Researcher: The target is a GyrI-like domain-containing protein from Euryarchaeota: MEIKLKKTEEKQVAYIFYTGPVEDMGDLIGEIVDWMMAQNVEMTGPPYSAYYTSPAEVAPQDMQYEMGVPFAGQASEAGKVKIKTMPVQKVISAIHKGPYSEVGPVYEVLMNKVIEDGYQMIGAPIEIYFNSPMEVPESDLLTEIQFPVVKI

The starting minibinder, our first baseline, is: MRRLSERVVERFLRIAEERLDAADAEEFRRRYEEVFSEPEDPRYQGAKLFSFLWALLKLLARQRRR

Predicted structure:
Amino acid sequence: MEIKLKKTEEKQVAYIFYTGPVEDMGDLIGEIVDWMMAQNVEMTGPPYSAYYTSPAEVAPQDMQYEMGVPFAGQASEAGKVKIKTMPVQKVISAIHKGPYSEVGPVYEVLMNKVIEDGYQMIGAPIEIYFNSPMEVPESDLLTEIQFPVVKI
Amino acid sequence: MRRLSERVVERFLRIAEERLDAADAEEFRRRYEEVFSEPEDPRYQGAKLFSFLWALLKLLARQRRR
């Protein structure tokens, strides 16, 4: 697994920030889809999740996470869906190939690299889903994990 | 372990049936049912569903270019 230090691109995202069990993700995704249809906007890249808490550290109902899609065009916030610009930021990142159930160890590897190289986290880790089980076997799923950082 | 709610399942399948041509809609339904046929950890299930949204939108974009 190759670990990279890189800068992201500025992008507009539509997202939901949610406090509650991850069992509710399907309903949140549905609300994002409804919003996209109502606003008549199109995604410009893959969807992402950002995890502000770990399931090892909080009760299920106290999980805090964000789900979002990059999009282009003008649109209005509605319901739980908000709009923000994700800035250019430095990330320590890796691409995982395999089932989503096997992504967990990547977080530990990246956190160790952050510490080892003298960086500090400035935001929640981001998971980006480049392809889908619709398209490929689970062994070929590609997920990028990004740790937003700054040099101390 | 959790199955997707009936509301969420219906939403994605309805979009596919209404917007994709018949062959792509049938393949989408088949893969969707295969992938989500068994209960799964909700976090991974959510990730799969979100990635299916991306796949659906790519299919729609390709269809528009034909």

Where do they meet?

Modeller: Binder helix 3 lies across a largely hydrophobic patch that includes target Ile29, Met43, Pro47 and Val69. Helix 1 runs beside the target helix bearing Gly26 to Asp34, and helix 2 meets the target loop at Pro133 and Met134. All structures and outcomes here are computed predictions, with no assay behind them.

Researcher: In helix 3, Ser51 hydrogen-bonds to target Tyr100 and Ser132, and Ala55 rests against target Met134 and Glu135. Does S51F/A55L make this a better binder?

Modeller: No, a far worse one, by prediction. No reliable bound arrangement emerges. Two larger side chains may crowd the target loop, but this pair cannot separate their effects.

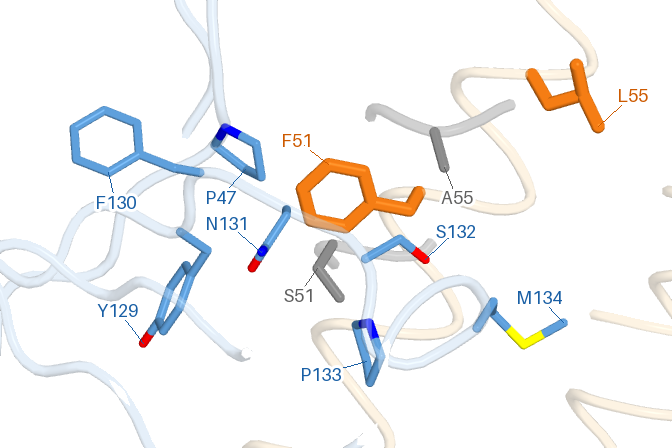
S51F/A55L near target Tyr129 to Met134, with old side chains gray, new ones orange and target residues blue. The close-ups each come from a single predicted structure, whose polar contacts are dashed; some don't hold up in repeat predictions, and the text doesn't count them.

Researcher: Phe28 in helix 2 touches target Met134. Trp54 in helix 3 covers target Met43 and Gly45 to Pro47, and hydrogen-bonds to the Phe130 backbone. Is the F28L/W54E variant a weaker or stronger partner?

Modeller: Much weaker, the prediction suggests, and its placement is uncertain. Trading a broad ring for a charge on a nonpolar surface is probably costly, though F28L may contribute.

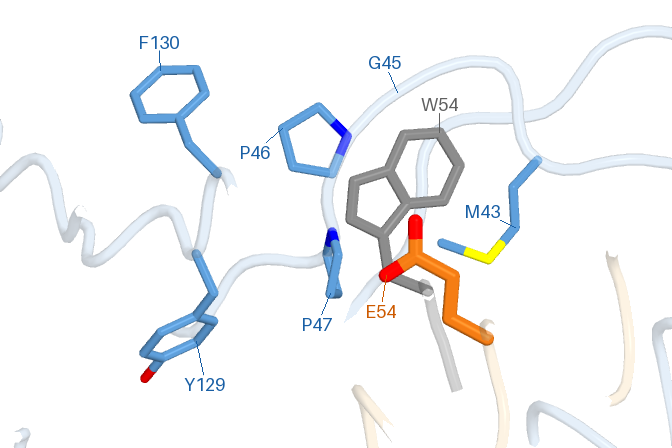
W54E beside target Met43, Pro46, Pro47 and Phe130.

Researcher: A55L alone enlarges the alanine facing target Met134 and Glu135. Would you keep this variant or drop it?

Modeller: Drop it; predicted binding suffers badly. Leucine touches the same residues, but binder Ser51 loses a hydrogen bond to target Ser132. The extra bulk may push the helix away from that loop.

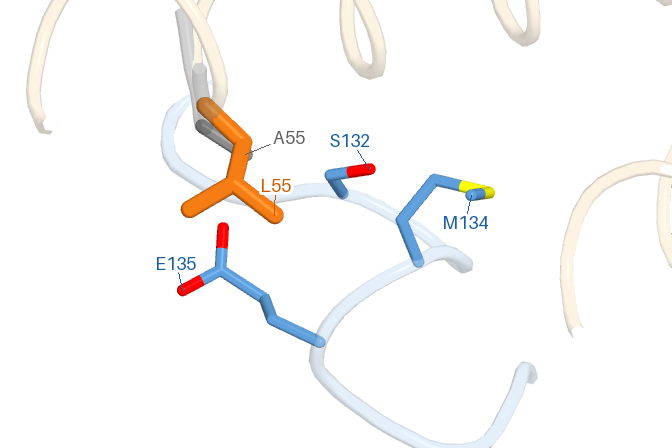
A55L with target Ser132, Met134 and Glu135.

Researcher: Arg11 in helix 1 touches target Gly30 and forms a salt bridge with Asp34. Phe52 in helix 3 meets target Pro133 and Met134. Does R11H/F52L weaken binding?

Modeller: Yes, sharply in the prediction, leaving no trustworthy complex to inspect. Histidine is shorter and mostly neutral, and leucine offers less surface than phenylalanine, so either could be responsible.

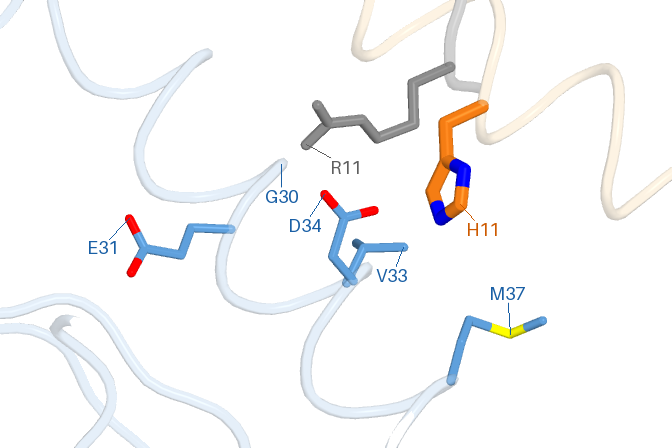
R11H near target Gly30, Val33 and Asp34.

Researcher: In helix 3, Pro42 sits against target Val22 and Glu23, and Leu49 against target Ile29. Does P42A/L49K improve the binder?

Modeller: No, it is predicted to be much worse. Ala42 retains only target Glu23, and Lys49 just grazes target Gly26 and Ile29. Losing proline's rigidity or bringing a charge near isoleucine could each hurt.

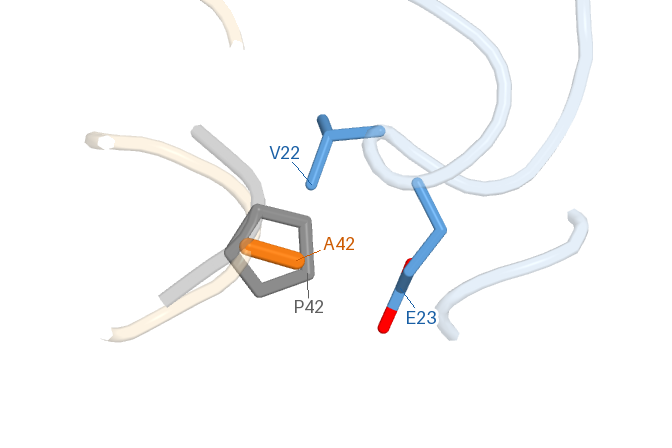
P42A beside target Val22 and Glu23.

Researcher: Leu4 in helix 1 has no lasting contact with the target. Is the L4S variant a weaker or stronger partner?

Modeller: Stronger, it appears from the prediction, so it becomes the baseline. Ser4 lies against target Asp27 and hydrogen-bonds to its backbone. A small hydroxyl side chain can approach the main chain closely, and probably anchors this end of helix 1.

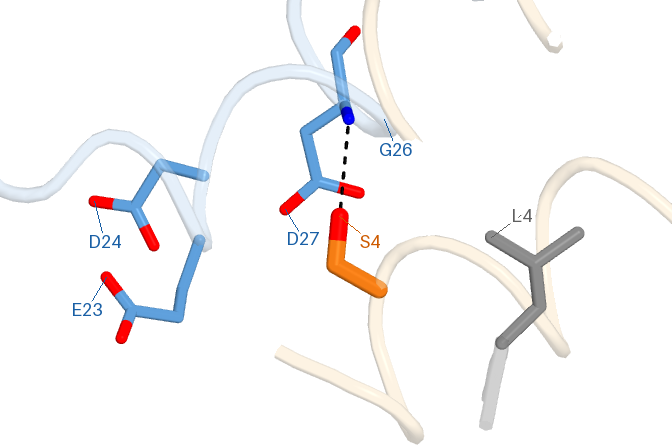
L4S near target Gly26 and Asp27, with the old binder overlaid on the new pose.

Researcher: On that baseline, Arg19 in helix 1 only brushes target Met37, and Ala61 in helix 3 has no regular partner. Would you keep R19Y/A61Q or drop it?

Modeller: Drop it; computed binding falls steeply. Tyr19 settles against target Met37 and Gln61 hydrogen-bonds to the target's Met43 backbone, while some contacts elsewhere disappear. These changes don't readily explain so large a decline.

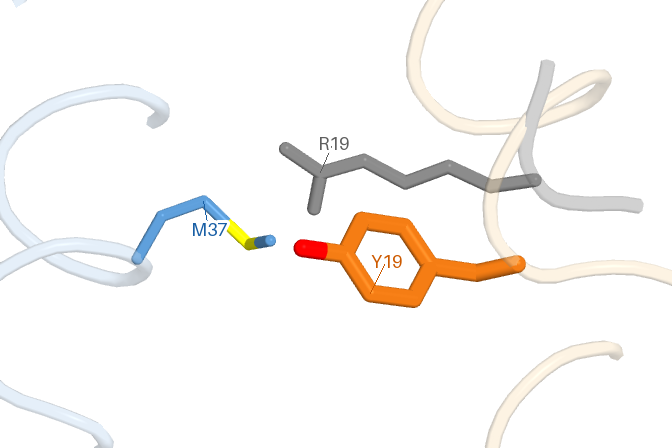
R19Y beside target Met37.

Researcher: Phe12 in helix 1 now rests on target Gly30 and Val33. Does F12M weaken binding?

Modeller: Yes, it is predicted to. Methionine holds no consistent contact with the target, suggesting that a flexible chain cannot replace the flat, rigid ring here.

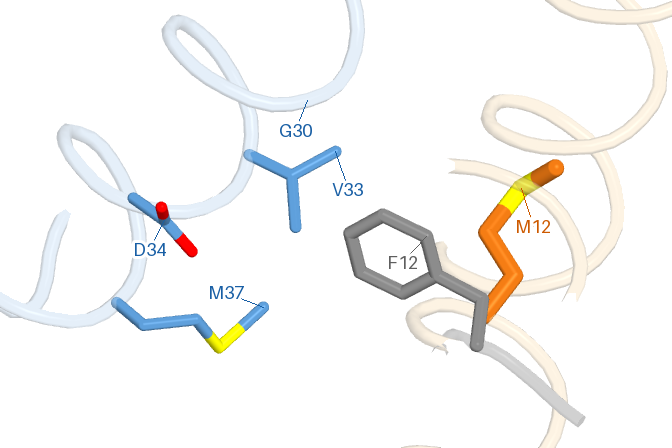
F12M near target Gly30 and Val33.

Researcher: Arg31 in helix 2 hydrogen-bonds to the backbone of target Pro133 and leans on Met134. Does R31L make a better binder?

Modeller: No, a far worse one, as modelled. Leucine still reaches target Met134, but its side chain cannot donate a hydrogen bond. That link probably helps hold helix 2 to the loop.

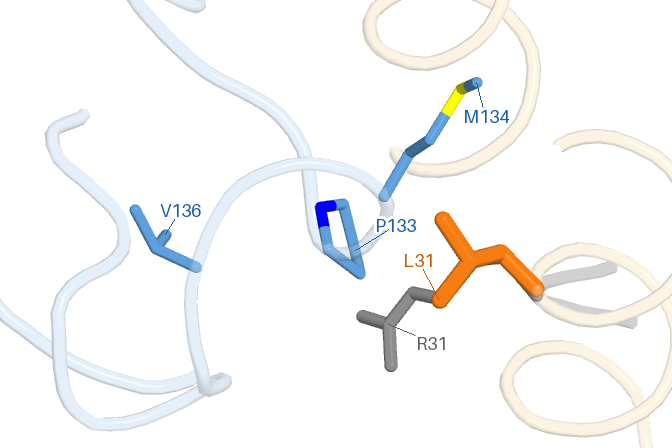
R31L with target Pro133, Met134 and Val136.

Researcher: Arg7 in helix 1 pairs with target Asp27. Phe50 in helix 3 nestles among target Ile29, Ile32, Pro47 and Met67 to Val69. Is R7M/F50Y a weaker or stronger partner?

Modeller: Far weaker by prediction, with no dependable docking position. Burying a hydroxyl in that nonpolar pocket may be costly, as may removing the salt bridge.

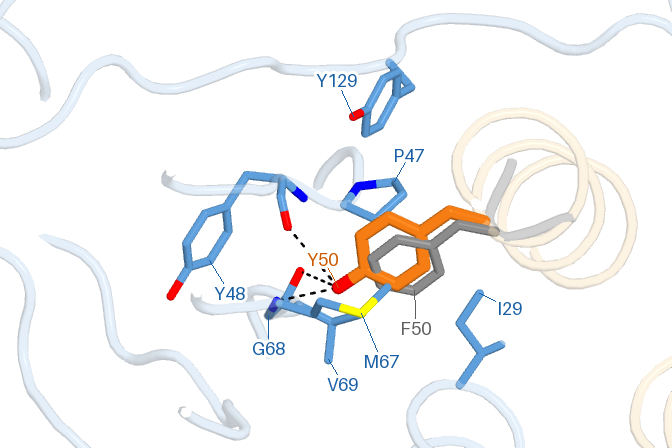
F50Y among target Ile29, Pro47, Met67 and Val69.

Researcher: Val35 in helix 2 touches target Pro133. Arg43 in helix 3 contacts target Tyr51, hydrogen-bonds to Tyr107 and pairs with Glu127. Would you keep V35K/R43I?

Modeller: Drop it; predicted binding suffers. Lys35 still meets target Pro133, while Ile43 lies against target Val22 and Tyr51. Losing arginine's polar links may matter, but the lysine could share the blame.

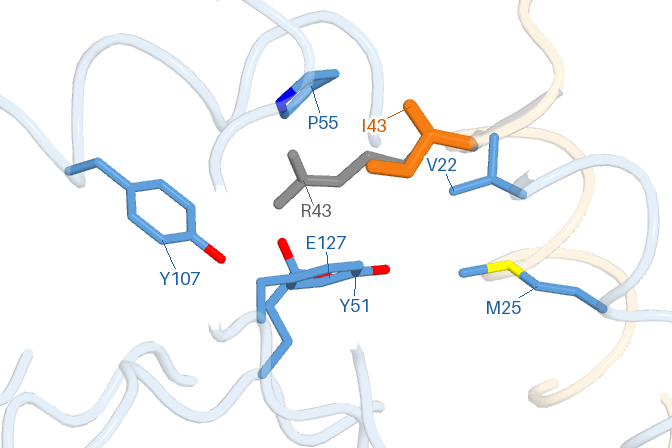
R43I near target Val22, Tyr51, Tyr107 and Glu127.

Researcher: Binder Arg31 bonds to the target's Pro133 backbone, and binder Ser51 to target Tyr100 and Ser132. Does R31Y/S51G weaken binding?

Modeller: Yes, severely in the prediction, and the binder finds no convincing placement. Both original side-chain hydrogen bonds are at stake, and glycine can loosen a helix, so several causes are plausible.

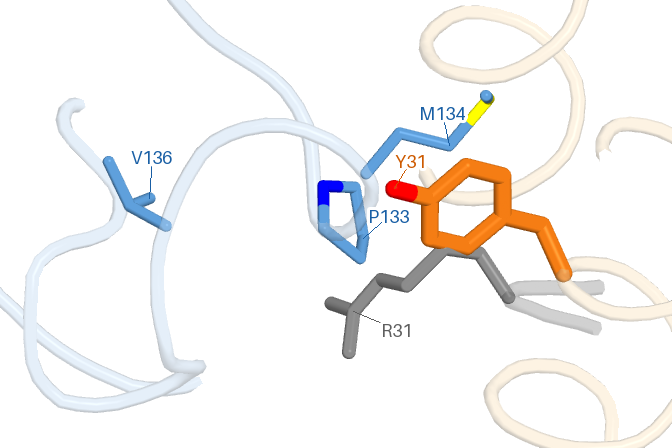
R31Y beside target Pro133 and Met134.

Researcher: S51L alone replaces that serine between target Tyr100 and Ser132. Does it make the binder better?

Modeller: No, it is expected to be much worse. Leucine touches target Pro47, Tyr129, Asn131 and Ser132 but loses serine's hydrogen bonds. Phenylalanine and glycine also lack the hydroxyl, consistent with this site needing a small polar side chain.

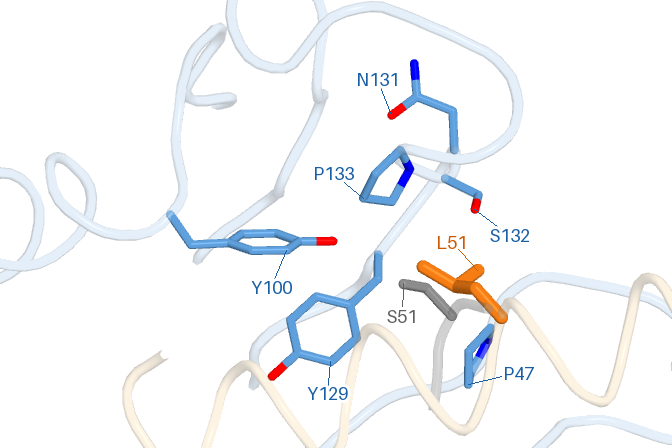
S51L among target Pro47, Tyr100, Tyr129 and Ser132.

Researcher: Binder Arg31 holds target Pro133 and Met134, while binder Trp54 spans target Met43 and Gly45 to Pro47. Is the R31L/W54L variant a weaker or stronger partner?

Modeller: Much weaker, the prediction indicates, with no well-defined complex. Leucine probably covers less of the patch than tryptophan, but R31L is already damaging alone, so the cost of W54L is unclear.

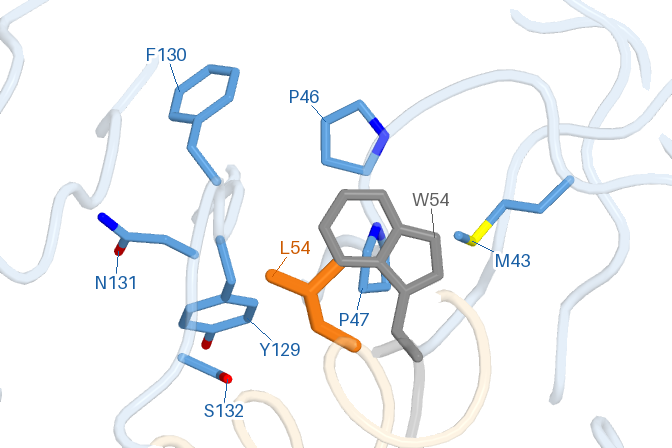
W54L near target Met43, Pro46 and Pro47.

Researcher: In helix 1, Val8 lies over target Gly26 and Gly30, and Arg11 pairs with target Asp34. Would you keep V8L/R11H or drop it?

Modeller: Drop it; modelled binding suffers greatly. Leu8 touches target Gly26 and Ile29, and His11 meets target Val33. The salt bridges to target Asp34 and Asp27 both vanish, perhaps because the helix shifts with no new polar link to steady it.

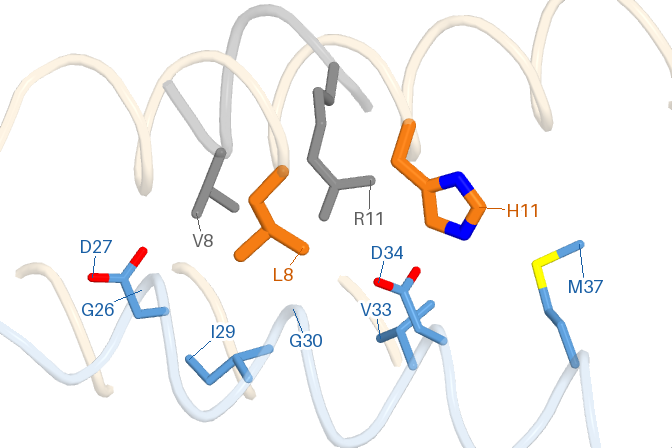
V8L/R11H along target Gly26, Ile29, Val33 and Asp34.

Researcher: Binder Pro42 contacts target Val22 and Glu23. Does P42K weaken binding?

Modeller: Yes, by a wide predicted margin. Lysine gains a salt bridge with target Glu23 but loses Val22, as alanine does. Proline's shape and stiffness near the start of helix 3 may be worth more than a charge pair.

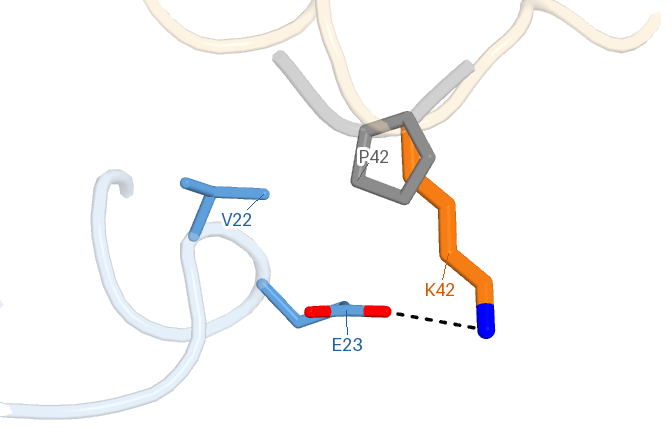
P42K with target Val22 and Glu23.

Researcher: Binder Val35 sits on target Pro133. Does V35F make a better binder?

Modeller: No, a far worse one, as computed. The ring reaches target Pro133 and Glu138, yet binder Val8 and Phe12 lose contacts on the target helix. Extra bulk might tilt the binder, though similar losses accompany unrelated substitutions.

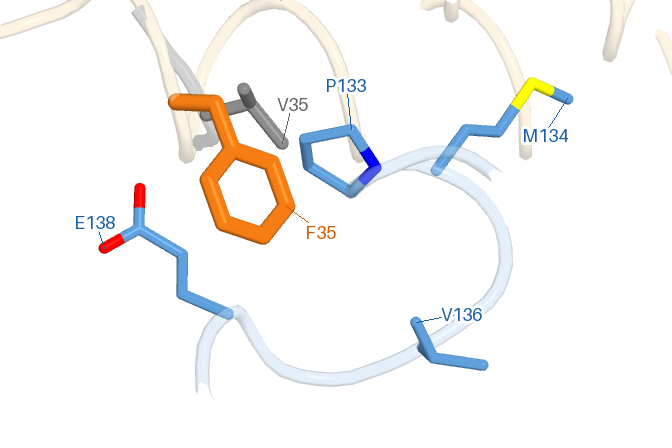
V35F near target Pro133 and Glu138.

Researcher: Binder Arg11 forms its salt bridge with target Asp34, and binder Leu49 touches target Ile29. Is R11Y/L49A a weaker or stronger partner?

Modeller: Far stronger, it appears from the prediction, and both substitutions join the baseline. Tyr11 lies against target Val33 and hydrogen-bonds to Asp34, while Ala49 only skims target Ile29. Tyrosine may succeed by combining packing with a polar link that histidine does not make. Alanine may also ease the fit, so neither earns the credit alone.

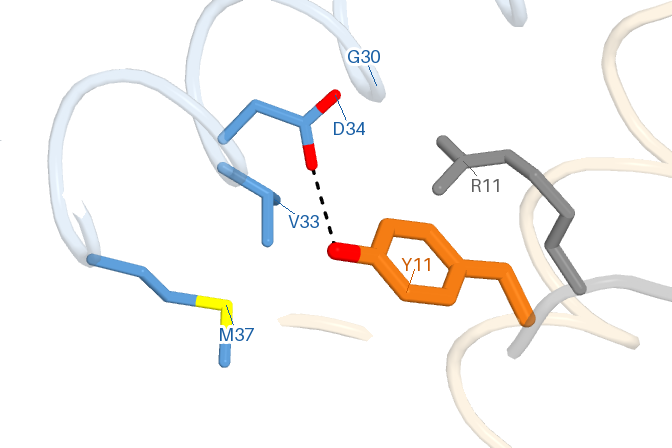
R11Y beside target Val33 and Asp34.

Researcher: In this baseline, binder Phe12 rests on target Val33. Would you keep the F12Y variant or drop it?

Modeller: Drop it; predicted binding suffers heavily. Tyr12 touches target Val33 and Met37 and hydrogen-bonds to Asp34 and the Gly30 backbone. However, binder Ser4 loses its bonds to the target backbone at Glu23 and Gly26. Accommodating the new hydroxyl may pull helix 1 off that anchor.

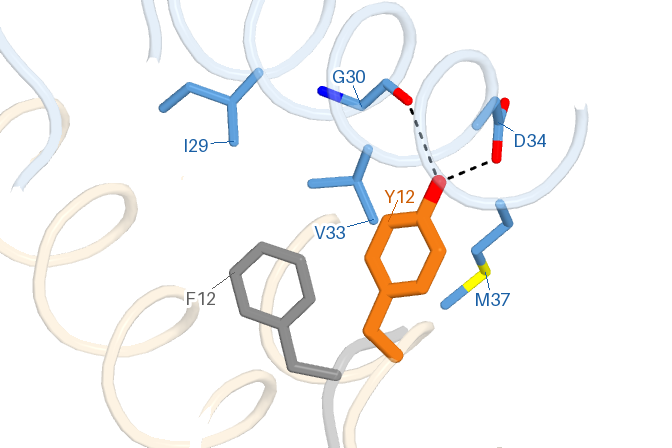
F12Y among target Gly30, Val33, Asp34 and Met37.

Researcher: Which design comes out best overall?

Modeller: The L4S/R11Y/L49A variant, with a confidently modelled interface and far better predicted binding than the start: MRRSSERVVEYFLRIAEERLDAADAEEFRRRYEEVFSEPEDPRYQGAKAFSFLWALLKLLARQRRR

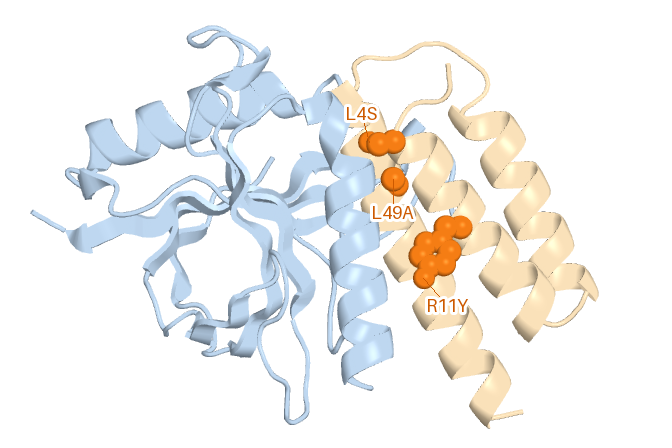
The whole final complex, with the target pale blue, the binder pale orange and the L4S/R11Y/L49A side chains as orange spheres.

Researcher: What does this target want from a binder?

Modeller: The predictions favor an aromatic core on helix 3, with Phe50 in the nonpolar pocket and Trp54 over target Pro46 and Pro47, although both are varied only in pairs. Against the target loop from Ser132 to Glu135, they favor a small hydroxyl at binder position 51, compact side chains at 35 and 55, and Arg31 reaching the backbone. Proline suits position 42.

On helix 1, they favor Ser4 bonding to the target backbone, an unsubstituted phenyl ring at 12, and tyrosine at 11 spanning target Val33 and Asp34, accompanied by Ala49 on helix 3. They argue against crowding the target loop, trading its hydrogen bonds for hydrophobic bulk, or adding a local contact at the expense of established ones elsewhere.